# Designing a nanobody against a PqqD family protein

The target was a PqqD family protein from Paenibacillus, or possibly one domain of it: MLSNVVYSKNISWTLLSDSMFVFDEITNKMYLFKGLSRDFWLLIQNNSNISDVIKKLAETNNVEYTFMENKVVQITNKLVKKNLLIWS

The starting nanobody, numbered sequentially along its chain, was: EVQLVESGGGLVQAGGSLRLSCAASGRPVILLYSGWFRQAPGKERTFVARISWSGSSTYYADSVKGRFTISRDNAKNTVYLQMNSLKPEDTAIYYCAASIYYSGRGDADYWGQGTQVTVSS

Predicted starting complex, target first:
Amino acid sequence: MLSNVVYSKNISWTLLSDSMFVFDEITNKMYLFKGLSRDFWLLIQNNSNISDVIKKLAETNNVEYTFMENKVVQITNKLVKKNLLIWS
Amino acid sequence: EVQLVESGGGLVQAGGSLRLSCAASGRPVILLYSGWFRQAPGKERTFVARISWSGSSTYYADSVKGRFTISRDNAKNTVYLQMNSLKPEDTAIYYCAASIYYSGRGDADYWGQGTQVTVSS
């Protein structure tokens, strides 16, 4: 069942100003998250449930749930493909 | 890769009901949209219905509105099409389809093999 994600084990990150720098210790790749990707990443820290995160982001950004669902699902799939998130 | 398998097709009399199922398996990826297309003999494949991953957005072709209902059960990774008040013109091969992106062109990233629905008068 594809509904919860957590951070991958070998990932570290830091927030500098408004940018989130995420480092993969296995591949030595660094990623820069801004805006929605940054906010999504931070919310996962305290809530692994994707549907709950969609609701929170939609409320915070004053947008329809369906619009935010589209964005969050695409971000989730991308980050899982990059092994920055894993299904839990 | 993602695999889609339809079931539930068959022969039914006009006015009857059928429920189609589409089970997804393979690569663990969220399918943003899942849905159904159908193809009658000698005709082009046409859109029937689609549903977003959470179920928050559904859309139906005009020809089936009020008669067909799309739904999903994410615990089973399965999408359903409840077909009520069936008419002979609903006779077709029904294909499950799914996409990671919304294209708007009637395309999908993944397709099932199809299941035959035959509505007799």

All structures and binding effects described here were predicted by computer, not measured.

## Candidate 1

V29→L + S52→K + W53→N gave a poorer predicted binder than the starting design. The mutations enlarged an aliphatic side chain in CDR1, added a positive charge to CDR2 and removed an aromatic ring beside it. Neither design had a reliable placement on the target, so contacts could not explain the difference. The starting design remained the template, the best design so far and the basis for the next mutations.

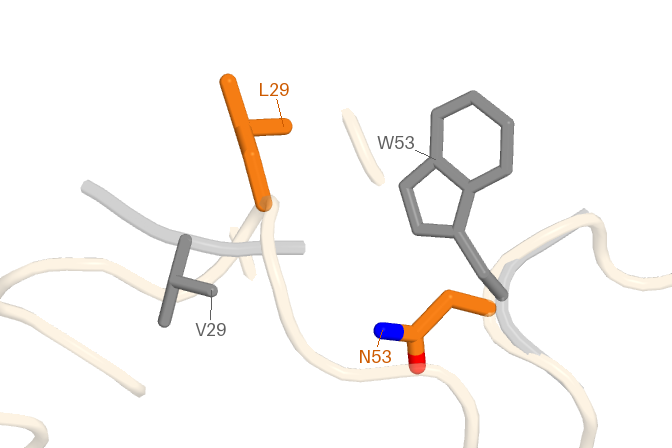
W53→N and V29→L, with the old binder laid onto the new pose, old side chains gray and new ones orange; target residues, blue in these close-ups, are too distant to appear here. Only one of the repeated predictions is pictured each time, with dashes for its possible hydrogen bonds; the discussion ignores those that don't recur across predictions.

## Candidate 2

S52→F + Y101→S also made a poorer predicted binder. CDR2 gained an aromatic ring while CDR3 lost one. The binding mode stayed uncertain, leaving no contacts to interpret, and the template was unchanged.

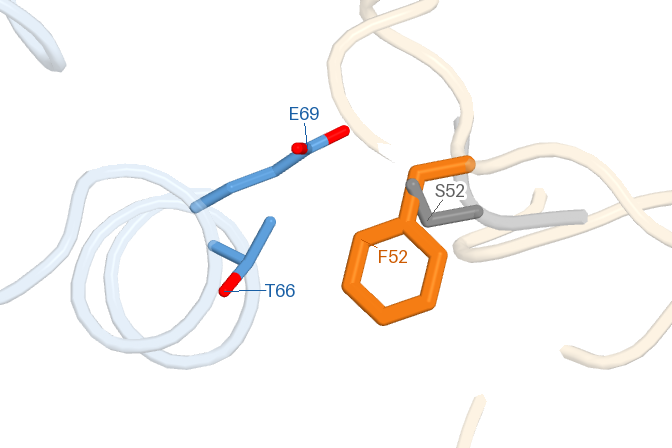
S52→F with target T66 and E69.

## Candidate 3

With P28→V + S52→K + S54→W, the nanobody was a poorer predicted binder. Removing the proline could have loosened CDR1, while CDR2 gained both bulk and charge. Without a trustworthy pose the cause was unclear, and the mutations were dropped.

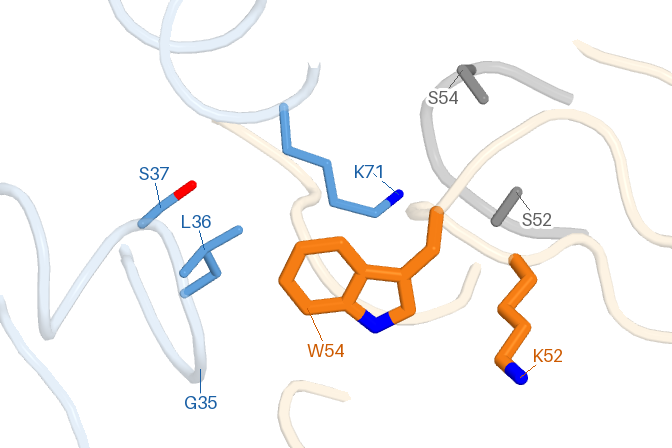
S54→W and S52→K with target G35, L36, S37 and K71, the old binder laid onto the new pose.

## Candidate 4

S52→F + I100→T produced a better predicted binder, which became the template. The nanobody now had a well-defined pose. In CDR2, F52 lay against target T66 and E69, about one helical turn apart, where a flat ring can cover the methyl and methylene groups of polar side chains. In CDR3, T100 only grazed target V73, Q74 and N77. S52→F had not been enough in candidate 2, so its value apparently depended on the accompanying mutation.

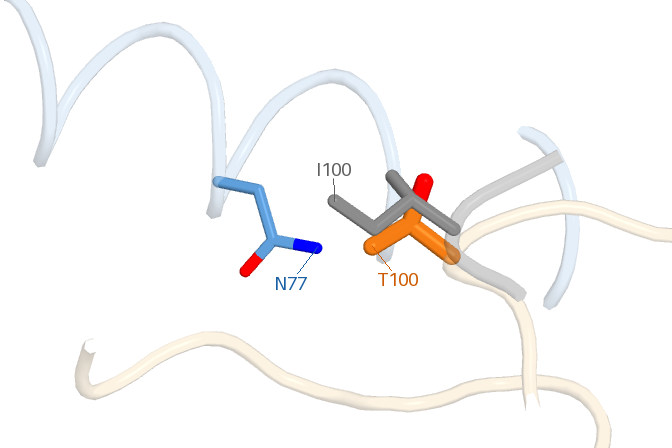
I100→T with target N77.

## Candidate 5

Y33→A + Y101→D + G106→D yielded a much poorer predicted binder, and the template stood. Binder Y101 had rested against target Q74, whereas Y33 and G106 had no consistent target contact. The mutant could no longer be placed reliably. Losing two rings while adding two negative charges may have disturbed the loops as well as the Q74 contact.

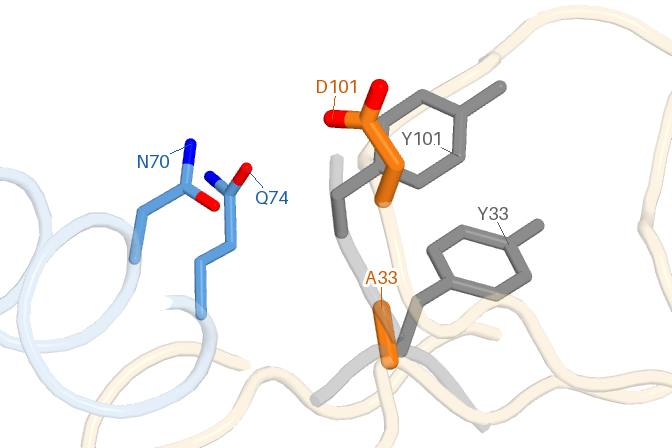
Y101→D and Y33→A with target N70 and Q74, the variant laid onto the earlier design's pose.

## Candidate 6

P28→T + Y33→I + Y101→S made a better predicted binder, and all three were carried forward. In CDR1, T28 kept the proline's backbone hydrogen bond to target W87 but lost its packing there, while neighboring R27 gained contact with target L2. Binder S101 still met target Q74, so that contact did not require a ring, and I33, like the tyrosine, had no stable target contact. A slight repositioning of CDR1 may have helped, but no single mutation could be credited.

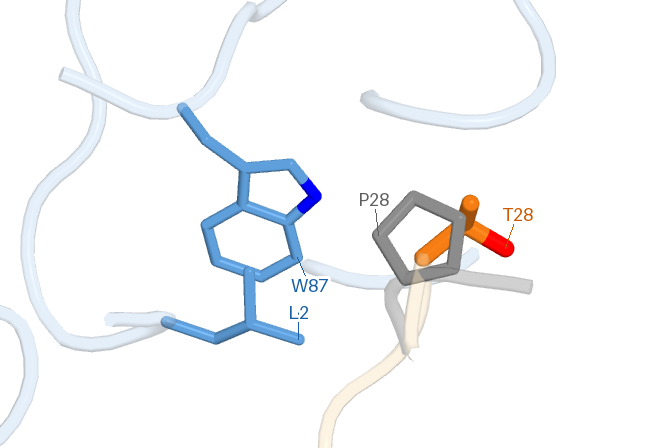
P28→T with target L2 and W87.

## Candidate 7

G106→F alone gave a better predicted binder and the next template. Neither glycine nor phenylalanine at this CDR3 position contacted the target consistently, but binder S56 in CDR2 gained a hydrogen bond to target T66. The benefit was presumably indirect, perhaps because replacing a flexible glycine steadied the loops.

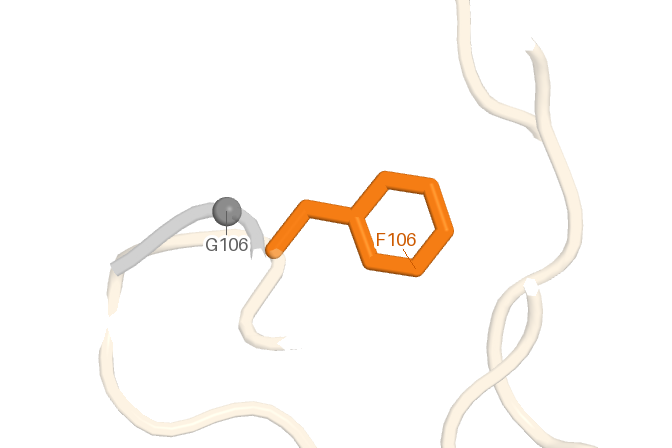
G106→F, with no target residue near enough to be drawn.

## Candidate 8

I30→L + F52→H + T100→L resulted in a much poorer predicted binder and was discarded. In the template, I30 in CDR1 packed against target V73 and W87 while its backbone hydrogen-bonded to target N77. The mutations moved the branch point of that side chain, made the ring over target T66 and E69 smaller and more polar, and enlarged the lightly engaged residue 100. No dependable pose remained, possibly because two packing sites changed together.

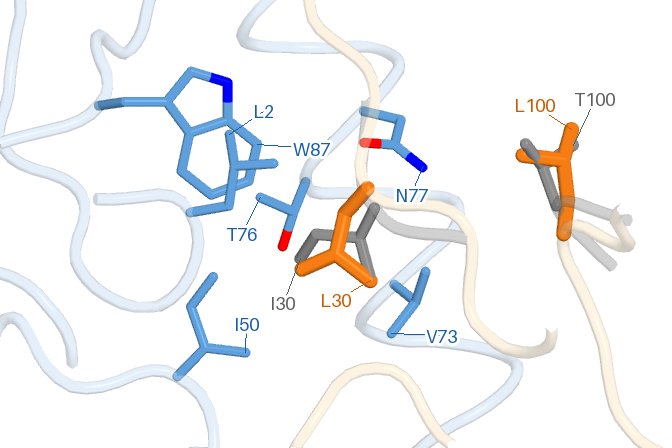
I30→L and T100→L with target L2, I50, V73, T76, N77 and W87.

## Candidate 9

F52→S + S56→G left a much poorer predicted binder, so the template was retained. Binder S52 merely brushed target E69, where the ring had covered both T66 and E69. Binder S56 had packed against target Y65 and hydrogen-bonded to T66 and E69, but glycine, with no hydroxyl, only skimmed T66. Binder S54 also lost its packing against Y65. New contacts from binder L32 to target Q74 and binder S57 to target T66 evidently did not compensate.

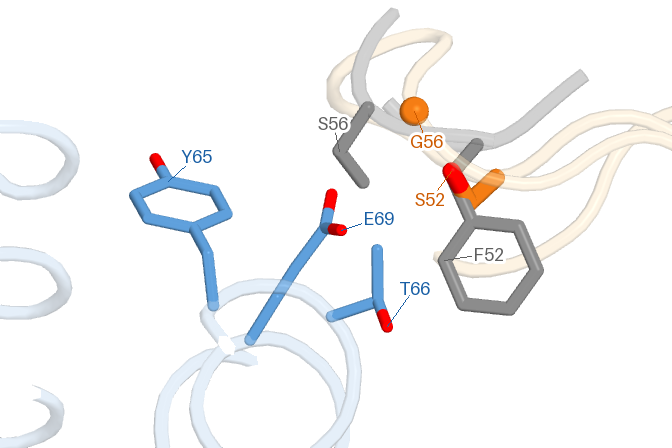
S56→G and F52→S with target Y65, T66 and E69.

## Candidate 10

L32→R + F52→W + S101→N was a much poorer predicted binder and was not kept. In CDR1, L32 had sat against target E69, N70 and V73. Arginine might in principle pair with E69, but it offers a long, charged chain in place of compact nonpolar packing. Larger residues also replaced F52 and S101, so crowding could explain why the pose became uncertain.

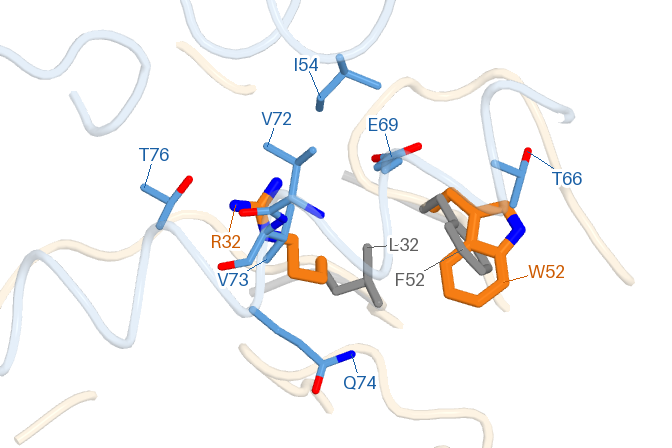
F52→W and L32→R with target residues including T66, E69, V73 and Q74, the variant laid onto the earlier design's pose.

## Candidate 11

L32→V + S56→D gave a much poorer predicted binder, leaving the template in place. Binder V32 still reached target E69, N70 and V73. Binder D56, however, lost the serine's hydrogen bonds to target T66 and E69 and barely reached Y65. Aspartate normally cannot donate a side-chain hydrogen bond and would repel E69. That was a plausible cause, though the shorter valine may have contributed.

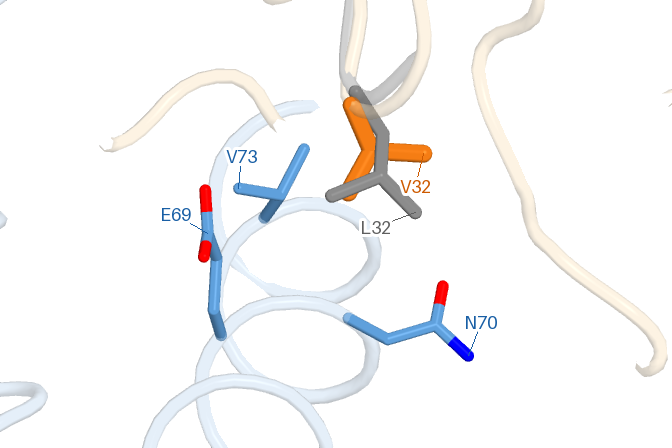
L32→V with target E69, N70 and V73.

## Candidate 12

L32→V + S54→N + Y102→M made a much poorer predicted binder and was set aside. In the template, S54 packed against target Y65 and hydrogen-bonded to E69 through both backbone and side chain, while the backbone of binder Y102 bonded to target N70. The mutant had no convincing pose. Asparagine may have fitted the serine's site badly, but the other two mutations could also have been responsible.

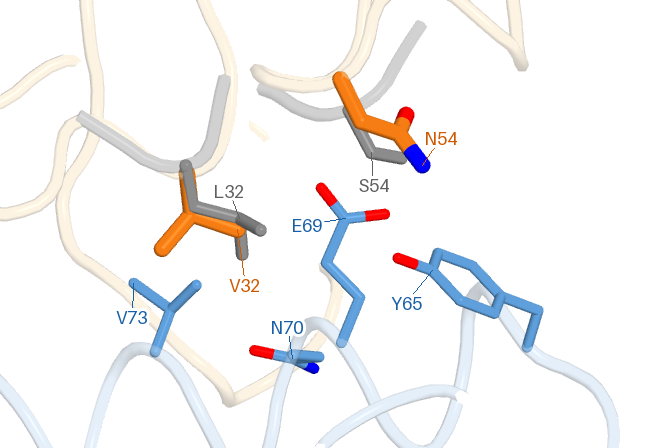
S54→N and L32→V with target Y65, E69, N70 and V73, the variant laid onto the earlier design's pose.

## Candidate 13

R27→H + F52→L + S54→A produced a much poorer predicted binder, and the template stayed. Binder H27 and L52 kept their predecessors' partners. A54 retained the Y65 packing and backbone bond to target E69, but lacked the hydroxyl for the side-chain bond. The binder's S56 also lost its bond to target T66, and S101 its contact with target Q74. These losses seemed to outweigh new packing of binder V29 against target K81 and binder W53 against target S3.

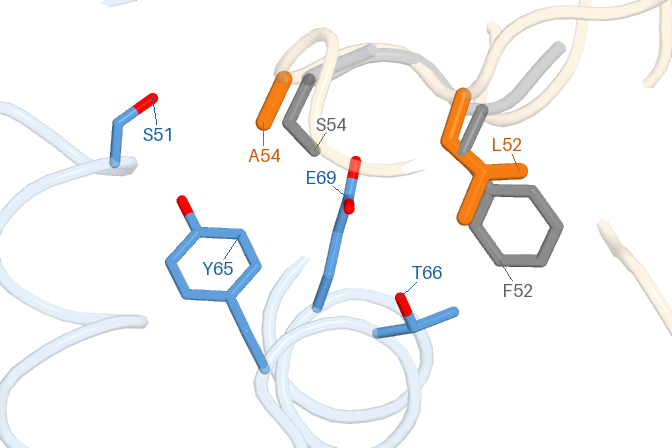
S54→A and F52→L with target S51, Y65, T66 and E69.

## Candidate 14

S34→T + T100→L + S103→T yielded a better predicted binder, which took over as the template. Binder residues 34 and 103 had no persistent target contact before or after, and L100 grazed target V73, Q74 and N77 just as threonine had. The contacts therefore did not explain the gain. Leucine at 100 was tolerated here, which cast suspicion on the other two mutations of candidate 8.

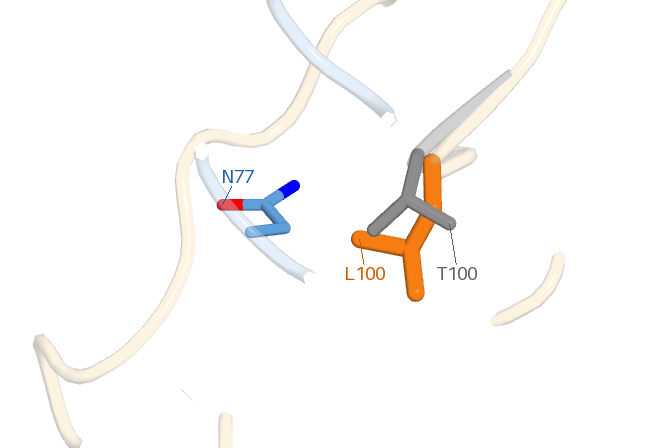
T100→L with target N77.

## Candidate 15

I30→L + S101→N was a much poorer predicted binder and was rejected. With the pose now uncertain, neither binder position showed its former contacts, 30 with target V73, N77 and W87 and 101 with target Q74. Leucine is an isomer of isoleucine, so any penalty at 30 would suggest sensitivity to shape. Both mutations had appeared in poorer candidates before, but neither was tested alone.

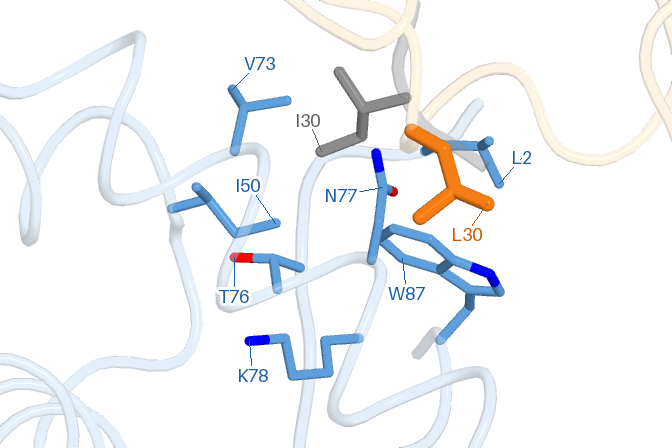
I30→L with target residues including V73, N77 and W87, the variant laid onto the earlier design's pose.

## Candidate 16

F52→S + S56→G, applied to the newer template, again gave a much poorer predicted binder and was dropped. Unlike candidate 9, this one had no reliable pose at all. The repeat supported the inference that the ring, the hydroxyl or both helped hold CDR2 against target Y65, T66 and E69.

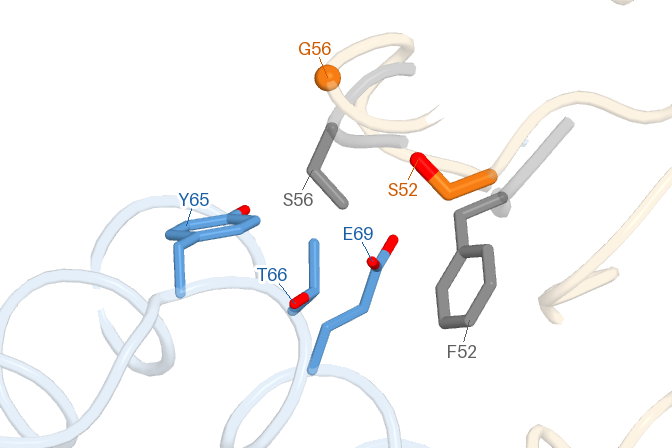
S56→G and F52→S with target Y65, T66 and E69.

## Candidate 17

I30→V + S57→G + S101→L made a much poorer predicted binder, so the template held. All three binder positions kept their partners: V30 met target V73, N77 and W87, G57 grazed target T66, and L101 lay against target Q74. Only the packing of binder S56 against target Y65 disappeared. A looser CDR2 or less complete filling by valine might have mattered, but the contacts explained little of so large a drop.

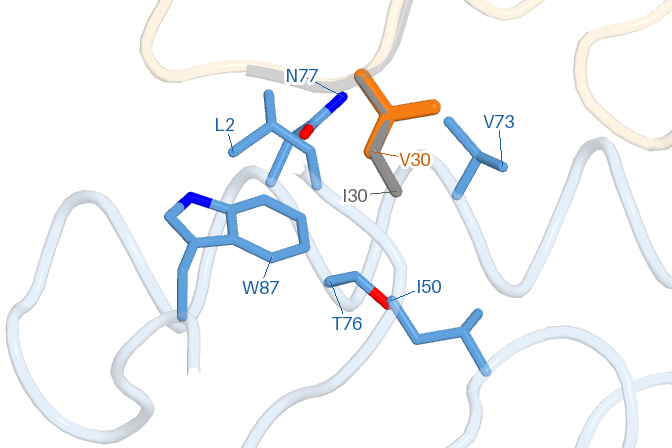
I30→V with target L2, I50, V73, T76, N77 and W87.

## Candidate 18

R27→F + L32→V + S54→V gave a much poorer predicted binder and was not adopted. The template's R27 had packed against target L2, L32 against target E69, N70 and V73, and S54 against target Y65. The mutant could not be placed with confidence. Valine at 54, like alanine, could not supply the side-chain hydrogen bond to E69, although its effect was inseparable from the CDR1 changes.

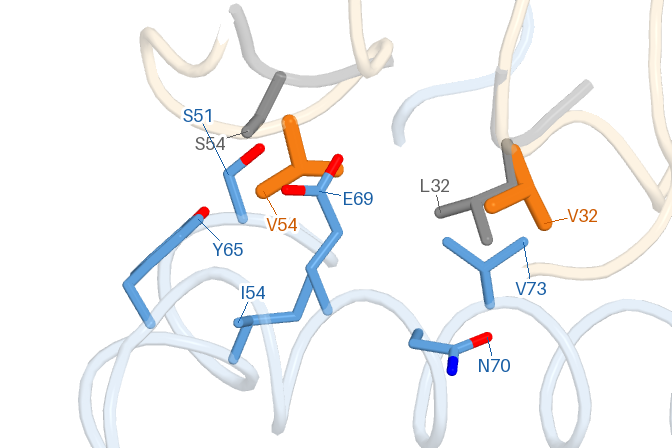
S54→V and L32→V with target residues including Y65, E69, N70 and V73, the variant laid onto the earlier design's pose.

## The final design and what the target wants

Candidate 14 was the best overall, a much better predicted binder than the start, with a confidently modelled interface. It carried P28→T + Y33→I + S34→T + S52→F + I100→L + Y101→S + S103→T + G106→F.

Its sequence was: EVQLVESGGGLVQAGGSLRLSCAASGRTVILLITGWFRQAPGKERTFVARIFWSGSSTYYADSVKGRFTISRDNAKNTVYLQMNSLKPEDTAIYYCAASLSYTGRFDADYWGQGTQVTVSS

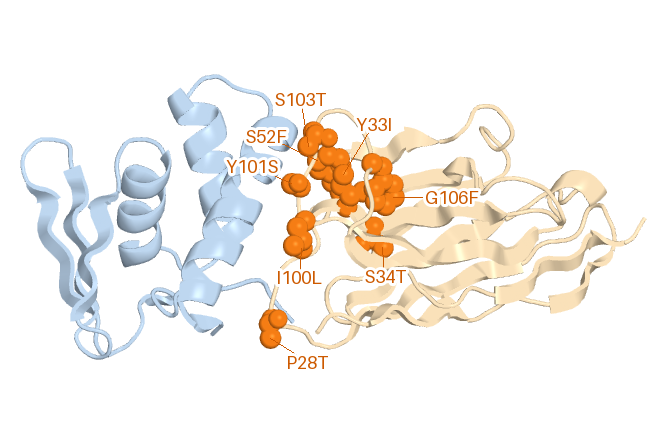
The whole final complex, with the target pale blue, the binder pale orange and side chains that differ from the start as orange spheres.

The predictions favored a binder lying along the target's helical surface from Y65 to N77. In CDR2, they favored phenylalanine at 52 over target T66 and E69, with small hydroxyl-bearing serines at 54 and 56 that packed against Y65 and hydrogen-bonded to E69. Binder W53 added packing against target I50 and a backbone bond to E69.

In CDR1, they favored aliphatic side chains of a particular shape: isoleucine at 30 against target V73 and W87, and leucine at 32 against target E69, N70 and V73. Binder R27 and V29 packed against target L2 and N77, respectively, and the backbones of T28 and I30 bonded to target W87 and N77. In CDR3, serine at 101 sufficed against target Q74, and the Y102 backbone bonded to target N70. Phenylalanine at 106 was favored despite having no consistent target contact.

The predictions argued against removing the hydroxyls at 54 and 56, placing a negative charge beside target E69, exchanging F52, or altering I30 and L32 even conservatively. Because these changes were always tested in combination, each warning remained an inference.